The target was a DUF541 domain-containing protein from Actinomycetes.

Target sequence: MRTVTVTGSGISHVAPDVAVLRVVAVQRGEGVAQAYEAMSASAASLVEIAVRHTDPSRISSTGVSVFPTHDHEGARSGYEARHSYAIMCDDLAVAGDLLTDLAQKIGDALGVDSVGLEVTDGASAAAEAREAAFSDARERAMSLARMAGLGLGQVESIVETTAQGDSIPRVASKLAMSRDAVGLEPGETAVSCSVTVVWTLN

Starting minibinder sequence: SNGSPGDRREAARLERLIAKIQRKERKLTVQLRQFFARYPASGGAITRAQLFAYLAANDKKMDKLNAKYRKYYRQWKAVKRRMQ

The predicted pose of the binder on its target:
């Protein structure tokens, strides 16, 4: 059986589709239960405020922690409790209004980790990149078959050599620099895919 | 300046006891962190009563460790003052 093996590459561009506000409800108490209860009350207020600015389904708890605090002599002085959230907003203006509202209403109990634009629908961009990668592989295989004096037959195997579903943050860093150098649209991130395909030759 | 050999031995003993207490506290802190990492993700796999029973047990253990720490730290300070 005669075959051709090729690797095709594809790229798709995606702009950030959401603004994300990453915040924390922070409280302290003498004991673990006291710190947790105080933090829970502040977290409930945070969520109550957030639902006025965005849909409840876009408010995500990202972690709860409680840990001891110590004085300058090394003795335990109390506990700090934290409840972290990621809140998706339609744009930075909404995120800014929400941040202002939170700061005014929960004050010192509010921690702000970040406010920024993110890509949440990387699956669509990954699907486009995958389709482009397969088309590229097919064109390469057809060219090689013709140079060999043969026709391209059936697909024998397909292996996706790169999984792209959750790699967008790292790729965005590299492509953000590449975006400036290679003419990507402002605010866009490139998503890439590779496929290795084997065709029979006839 | 250097203190008596007895003072140096007592200071070293107290430092070892304090370090042991700190290690036990760190272990309890890791356990508490692991508990909260699991609890919110389970979405009600445990009741509120079970949550606060766990927190109360942790507080009780930590209070005992802290009481010992404060006792040994005070003793250690007194020994160090004699050595000066």
């Amino acid at each position: 059986m005669r075959t051709v093996t090729v690797t095709g590459s594809g790229i798709s561009h995606v702009a950030p589709d959401v603004a994300v506000l990453r915040v924390v409800a922070v409280q302290r108490g003498e004991g673990v239960a006291q710190a947790y209860e105080a933090m829970s009350a502040s977290a409930a207020s945070l969520v109550e405020i957030a639902v006025r600015h965005t849909d409840p389904s876009r408010i995500s708890s990202t972690g709860v922690s409680v840990f001891p605090t110590h004085d300058h002599e090394g003795a335990r002085s109390g506990y700090e409790a934290r409840h972290s959230y990621a809140i998706m907003c339609d744009d930075l203006a909404v995120a800014g209004d929400l941040l202002t509202d939170l700061a005014q209403k929960i004050g010192d109990a509010l921690g702000v980790d970040s406010v920024g634009l993110e890509v949440t629908d990387g699956a669509s961009a990954a699907a486009e990149a995958r389709e482009a990668a397969f088309s590229d592989a097919r064109e390469r295989a057809m060219s090689l078959a013709r140079m060999a004096g043969l026709g391209l037959g059936q697909v024998e195997s397909i292996v996706e050599t790169t999984a792209q579903g959750d790699s967008i943050p790292r790729v965005a860093s590299k492509l953000a620099m590449s975006r400036d150098a290679v003419g990507l649209e402002p605010g866009e991130t490139a998503v890439s895919c590779s496929v290795t395909v084997v065709w029979t030759l006839n | 300046s250097n203190g008596s050999p007895g003072d140096r031995r007592e200071a070293a003993r107290l430092e070892r006891l304090i370090a042991k207490i700190q290690r036990k506290e760190r272990k309890l802190t890791v356990q508490l962190r692991q508990f909260f990492a699991r609890y919110p993700a389970s979405g009600g796999a445990i009741t509120r009563a079970q949550l606060f029973a766990y927190l109360a047990a942790n507080d009780k253990k930590m209070d005992k460790l802290n009481a010992k720490y404060r006792k040994y730290y005070r003793q250690w300070k007194a020994v160090k003052r004699r050595m000066q």

All structures and outcomes described here came from a structure prediction model and its scoring of the interface, and none was confirmed by experiment.

## Trial 1: Leu51 to Val

Changing Leu51 to Val, in the binder's second helix, left predicted binding essentially unchanged. The shorter side chain still lay against target Tyr36. Elsewhere, binder Asp59 gained a hydrogen bond to target Tyr79, while binder Leu32 lost contact with target Val66. The starting design remained the best design so far.

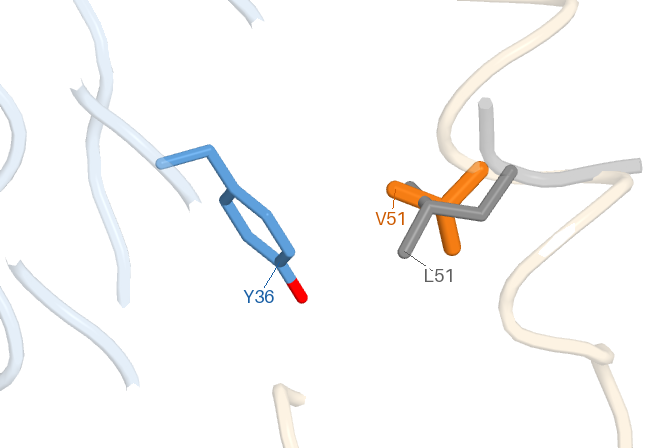
Binder Leu51 to Val beside target Tyr36, with the old side chain in gray, the new one in orange and the target in blue. The close-ups each come from a single predicted structure, whose polar contacts are dashed; the text counts only contacts that most of the models share.

## Trial 2: Tyr73 to Phe

The replacement of Tyr73 with Phe, further along the second helix, ranked far worse and was dropped. Tyrosine had rested against target loop residue Glu73; with phenylalanine, the binder could not be placed reliably. Only a hydroxyl was removed, and it had no identified hydrogen bond to the target, so the contacts did not explain so large a loss.

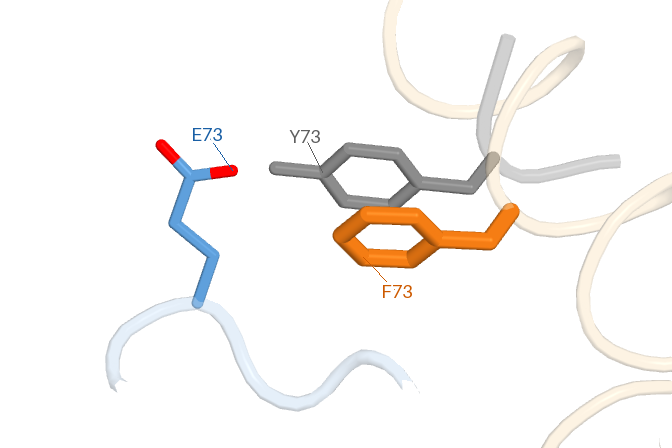
Binder Tyr73 to Phe, shown with target Glu73.

## Trial 3: Leu55 to Phe

Leu55 to Phe, also in the second helix, was computed to be favorable. Both side chains contacted Val32, Ala33 and Tyr36 on a target helix, but the aromatic ring may have covered this nonpolar patch more fully. Binder Asn58 also gained a hydrogen bond to target Tyr79. Phe55 was carried forward.

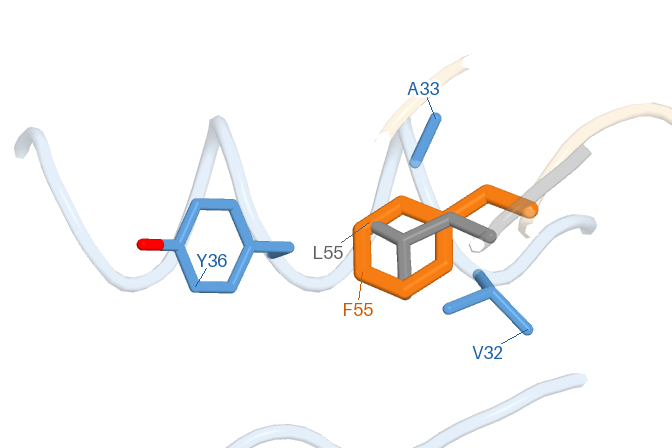
Binder Leu55 to Phe, with target Val32, Ala33 and Tyr36.

## Trial 4: Leu32 to Met

In the binder's first helix, Leu32 to Met ranked about level with the best design so far. Leucine had touched target Val32, while flexible methionine reached Val66 as well, and binder Phe36 gained contact with target Ser65. The added contacts brought no clear advantage, and Leu32 stayed.

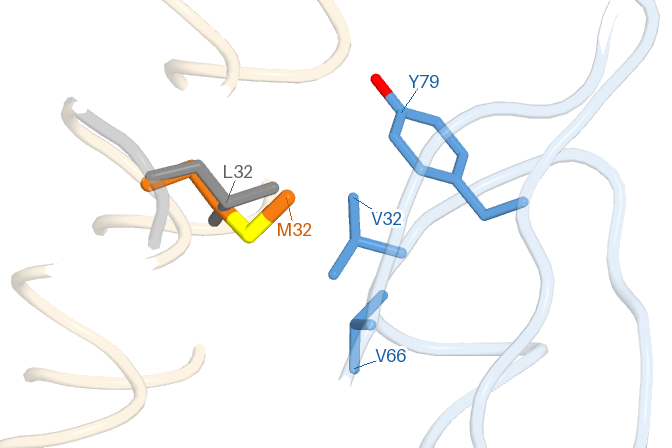
Binder Leu32 to Met, with target Val32, Val66 and Tyr79.

## Trial 5: Asn66 to Glu

With Asn66 changed to Glu in the second helix, predicted binding was reduced. Glutamate preserved the contact with target Arg76 and the hydrogen bond to its backbone, and also touched Ala75. However, binder Arg70 lost its salt bridge to target Asp71, its contact with Ala75 and its hydrogen bond to the Arg76 backbone. The new negative charge, one helical turn away, may have diverted that arginine. Asn66 was retained.

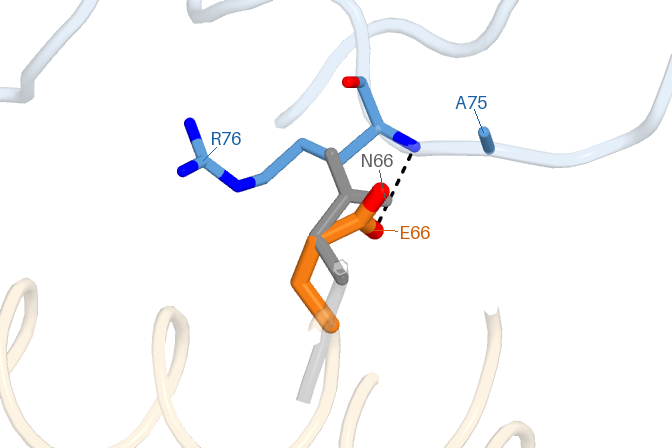
Binder Asn66 to Glu, with target Ala75 and Arg76.

## Trial 6: Tyr69 to Ile

Tyr69 to Ile, in the second helix, was far inferior by the score. Tyrosine had lain against target Gly74 and Ala75 and hydrogen-bonded to the backbone of Glu73, whereas the variant yielded no dependable binding arrangement. Short, branched isoleucine probably could not substitute for a flat ring with a polar tip on this loop. Tyr69 was kept.

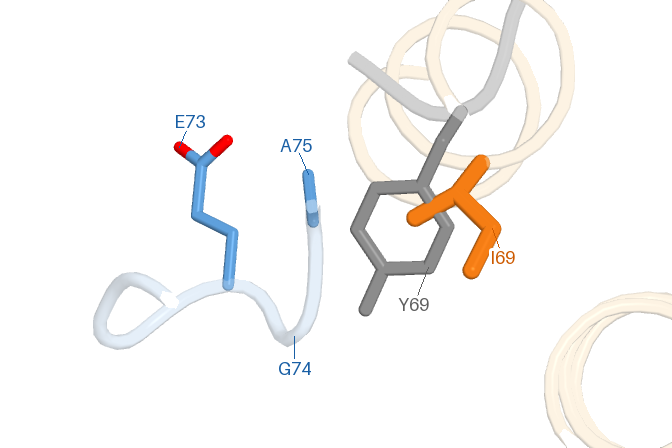
Binder Tyr69 to Ile, with target Glu73, Gly74 and Ala75.

## Trial 7: Arg33 to Asn

Changing Arg33 to Asn in the first helix improved predicted binding. Arginine had made no consistent target contact, whereas asparagine touched target Ser65 and hydrogen-bonded to the backbone of Val66. Its short amide apparently suited the exposed backbone of this strand.

Nearby, binder Glu25 gained contact with target Pro68, and binder Thr29 with target Phe67. Target Tyr79 switched its hydrogen bond from binder Asn58 to Asp59, and binder Arg70 lost its bond to the backbone of target Arg76. Asn33 joined Phe55 in the best design so far.

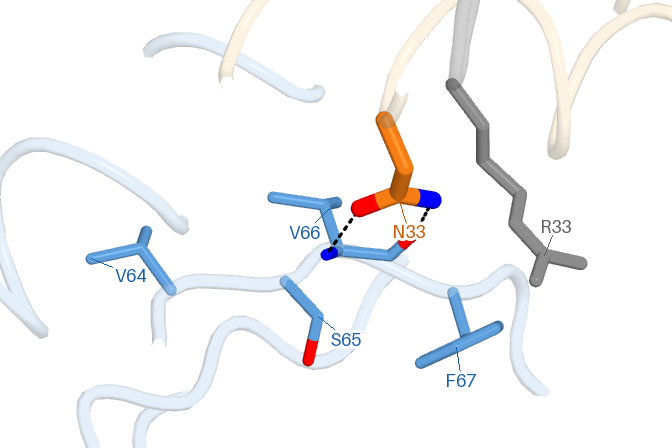
Binder Arg33 to Asn, with target Val64, Ser65, Val66 and Phe67.

## Trial 8: Pro40 to Gln

Pro40 to Gln, in the first helix, was computed to be neutral. Proline had no persistent target contact in the best design so far, and glutamine reached target Val64. That extra contact seemed to contribute little, and the replacement was not adopted.

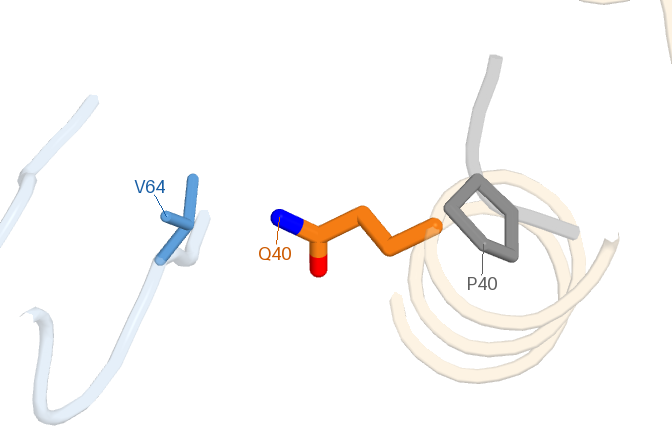
Binder Pro40 to Gln, shown with target Val64.

## Trial 9: Arg70 to Gln

The second-helix replacement Arg70 to Gln ranked about the same. Uncharged glutamine kept the contact with target Ala75 but gave up the salt bridge to Asp71, and binder Asp59 lost contact with target Gly31. The ion pair thus appeared dispensable, as is common where water competes for charged groups. Arg70 remained.

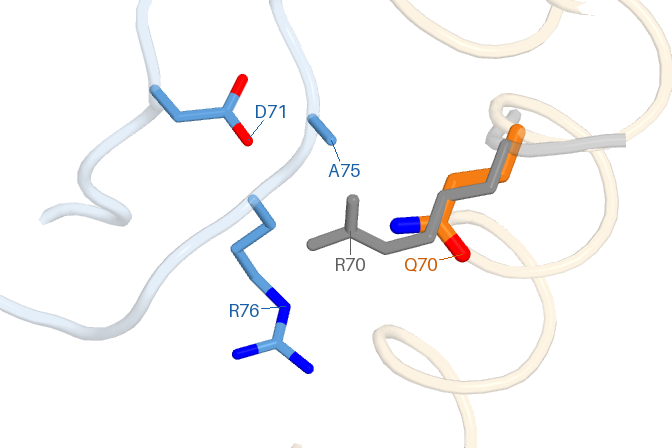
Binder Arg70 to Gln, with target Asp71, Ala75 and Arg76.

## Trial 10: Phe36 to Ile

Phe36 to Ile, in the binder's first helix, was superior by the score. Phenylalanine had contacted target Tyr36 and Val66, while isoleucine sat against Val64 and Val66. A compact, branched side chain may have fitted these neighboring strand valines more closely than the ring could. Ile36 was carried forward.

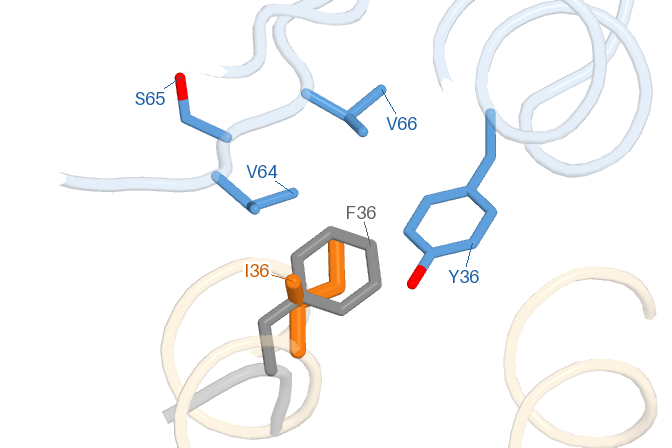
Binder Phe36 to Ile, with target Tyr36, Val64, Ser65 and Val66.

## Trial 11: Asn33 to Leu

Asn33 to Leu, in the first helix, was computed to be unfavorable. Leucine touched target Ser65, Val66 and Phe67, but could not form asparagine's hydrogen bond to the Val66 backbone. Together with the arginine result, this suggested that the position rewarded a polar group of the proper reach more than broader nonpolar contact. Asn33 stayed.

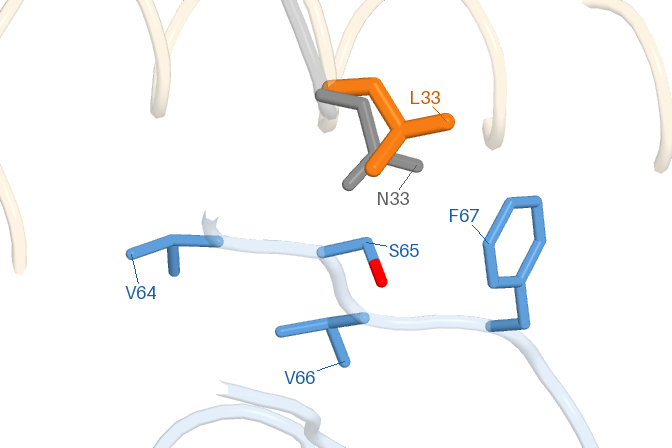
Binder Asn33 to Leu, with target Val64, Ser65, Val66 and Phe67.

## Trial 12: Thr29 to Val

After Thr29 was changed to Val in the first helix, predicted binding was about the same. These similarly shaped residues both contacted target Phe67 and Pro68, implying that shape mattered more here than the hydroxyl. Thr29 was retained.

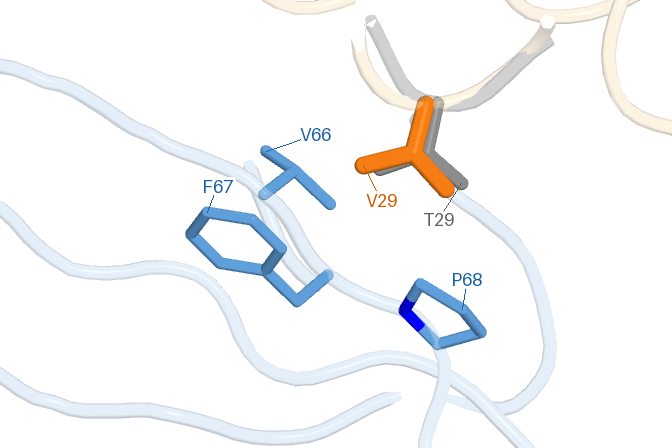
Binder Thr29 to Val, with target Val66, Phe67 and Pro68.

## Trial 13: Asp59 to Val

Asp59 to Val, in the second helix, was roughly equivalent by the score. Aspartate had touched target Gly31 and hydrogen-bonded to Tyr79 and the backbone of Val32. Valine instead made nonpolar contact with Val32 and Tyr79, which may have offset the lost bonds. Asp59 was kept.

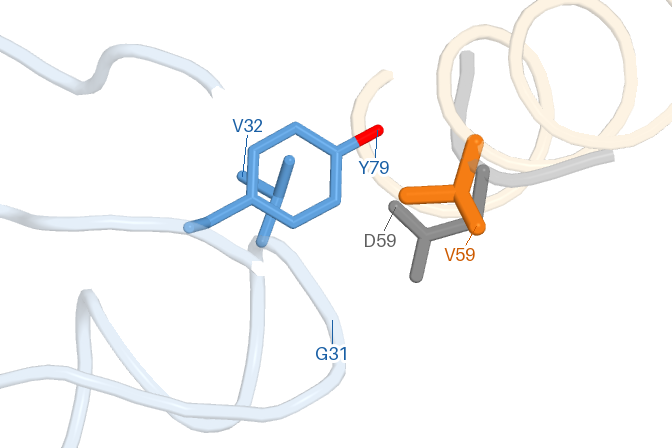
Binder Asp59 to Val, with target Gly31, Val32 and Tyr79.

## Trial 14: Asn58 to His

In the second helix, Asn58 to His ranked alongside the best design so far. Asparagine only grazed target Val32 and Tyr79, whereas the histidine ring settled against Tyr79. The fuller contact gave no evident benefit, and Asn58 remained.

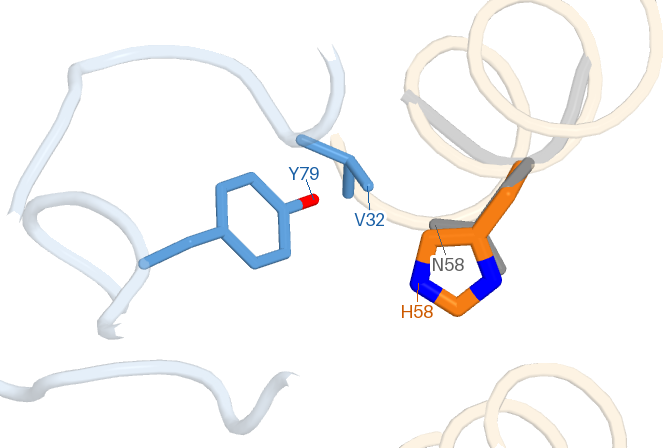
Binder Asn58 to His, with target Val32 and Tyr79.

## Trial 15: Asn58 to Leu

At the same binder position, Asn58 to Leu left predicted binding essentially unchanged. Leucine merely brushed target Val32 and lacked asparagine's faint contact with Tyr79. With amide, aromatic and aliphatic side chains ranking alike, the position appeared peripheral. The replacement was not adopted.

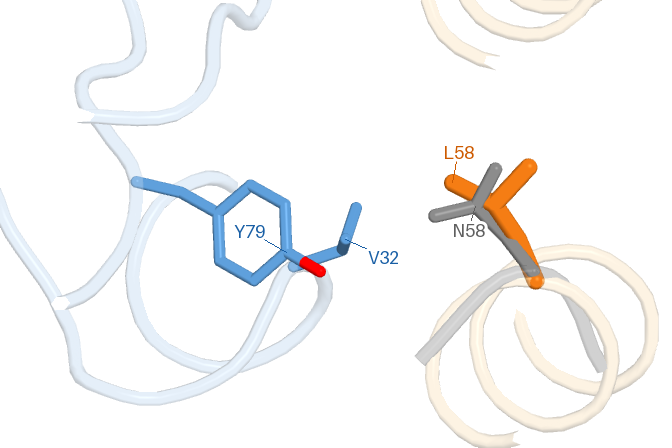
Binder Asn58 to Leu, with target Val32 and Tyr79.

## What the predictions favored

The best design overall combined Leu55 to Phe, Arg33 to Asn and Phe36 to Ile. It ranked far better than the starting design, and its interface was predicted with confidence.

Final sequence: SNGSPGDRREAARLERLIAKIQRKERKLTVQLNQFIARYPASGGAITRAQLFAYFAANDKKMDKLNAKYRKYYRQWKAVKRRMQ

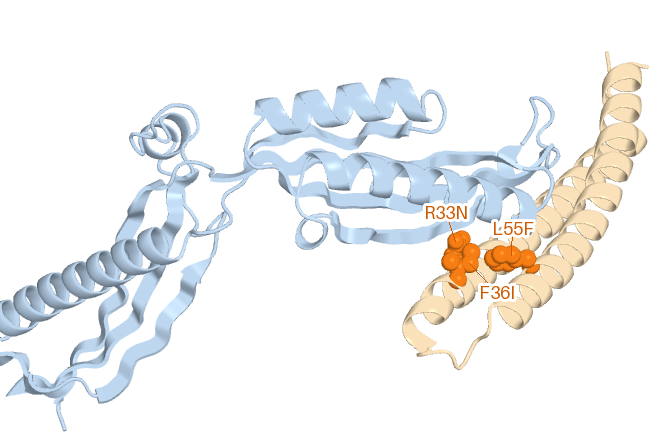
The final complex, with the target in pale blue, the binder in pale orange and the replaced side chains Asn33, Ile36 and Phe55 as orange spheres.

Along the target strand from Val64 to Pro68, the predictions favored a short hydrogen-bonding amide at binder position 33 and a branched aliphatic side chain at 36. Against target Val32, Ala33 and Tyr36, they preferred an aromatic ring at binder position 55, beside the nonpolar Leu51 and Phe52. At the target loop from Glu73 to Arg76, they favored tyrosines at binder positions 69 and 73 and a neutral amide at 66. Binder Arg48, Asp63 and Lys77 formed modelled salt bridges with target Glu37, Arg76 and Glu73, respectively, although no trial tested their worth.

Binder positions 29, 32, 40, 51, 58, 59 and 70 tolerated the replacements tried, and added contact alone did not reliably improve the ranking. The predictions argued against leucine at binder position 33, glutamate at 66 and, most strongly, isoleucine at 69 or phenylalanine at 73.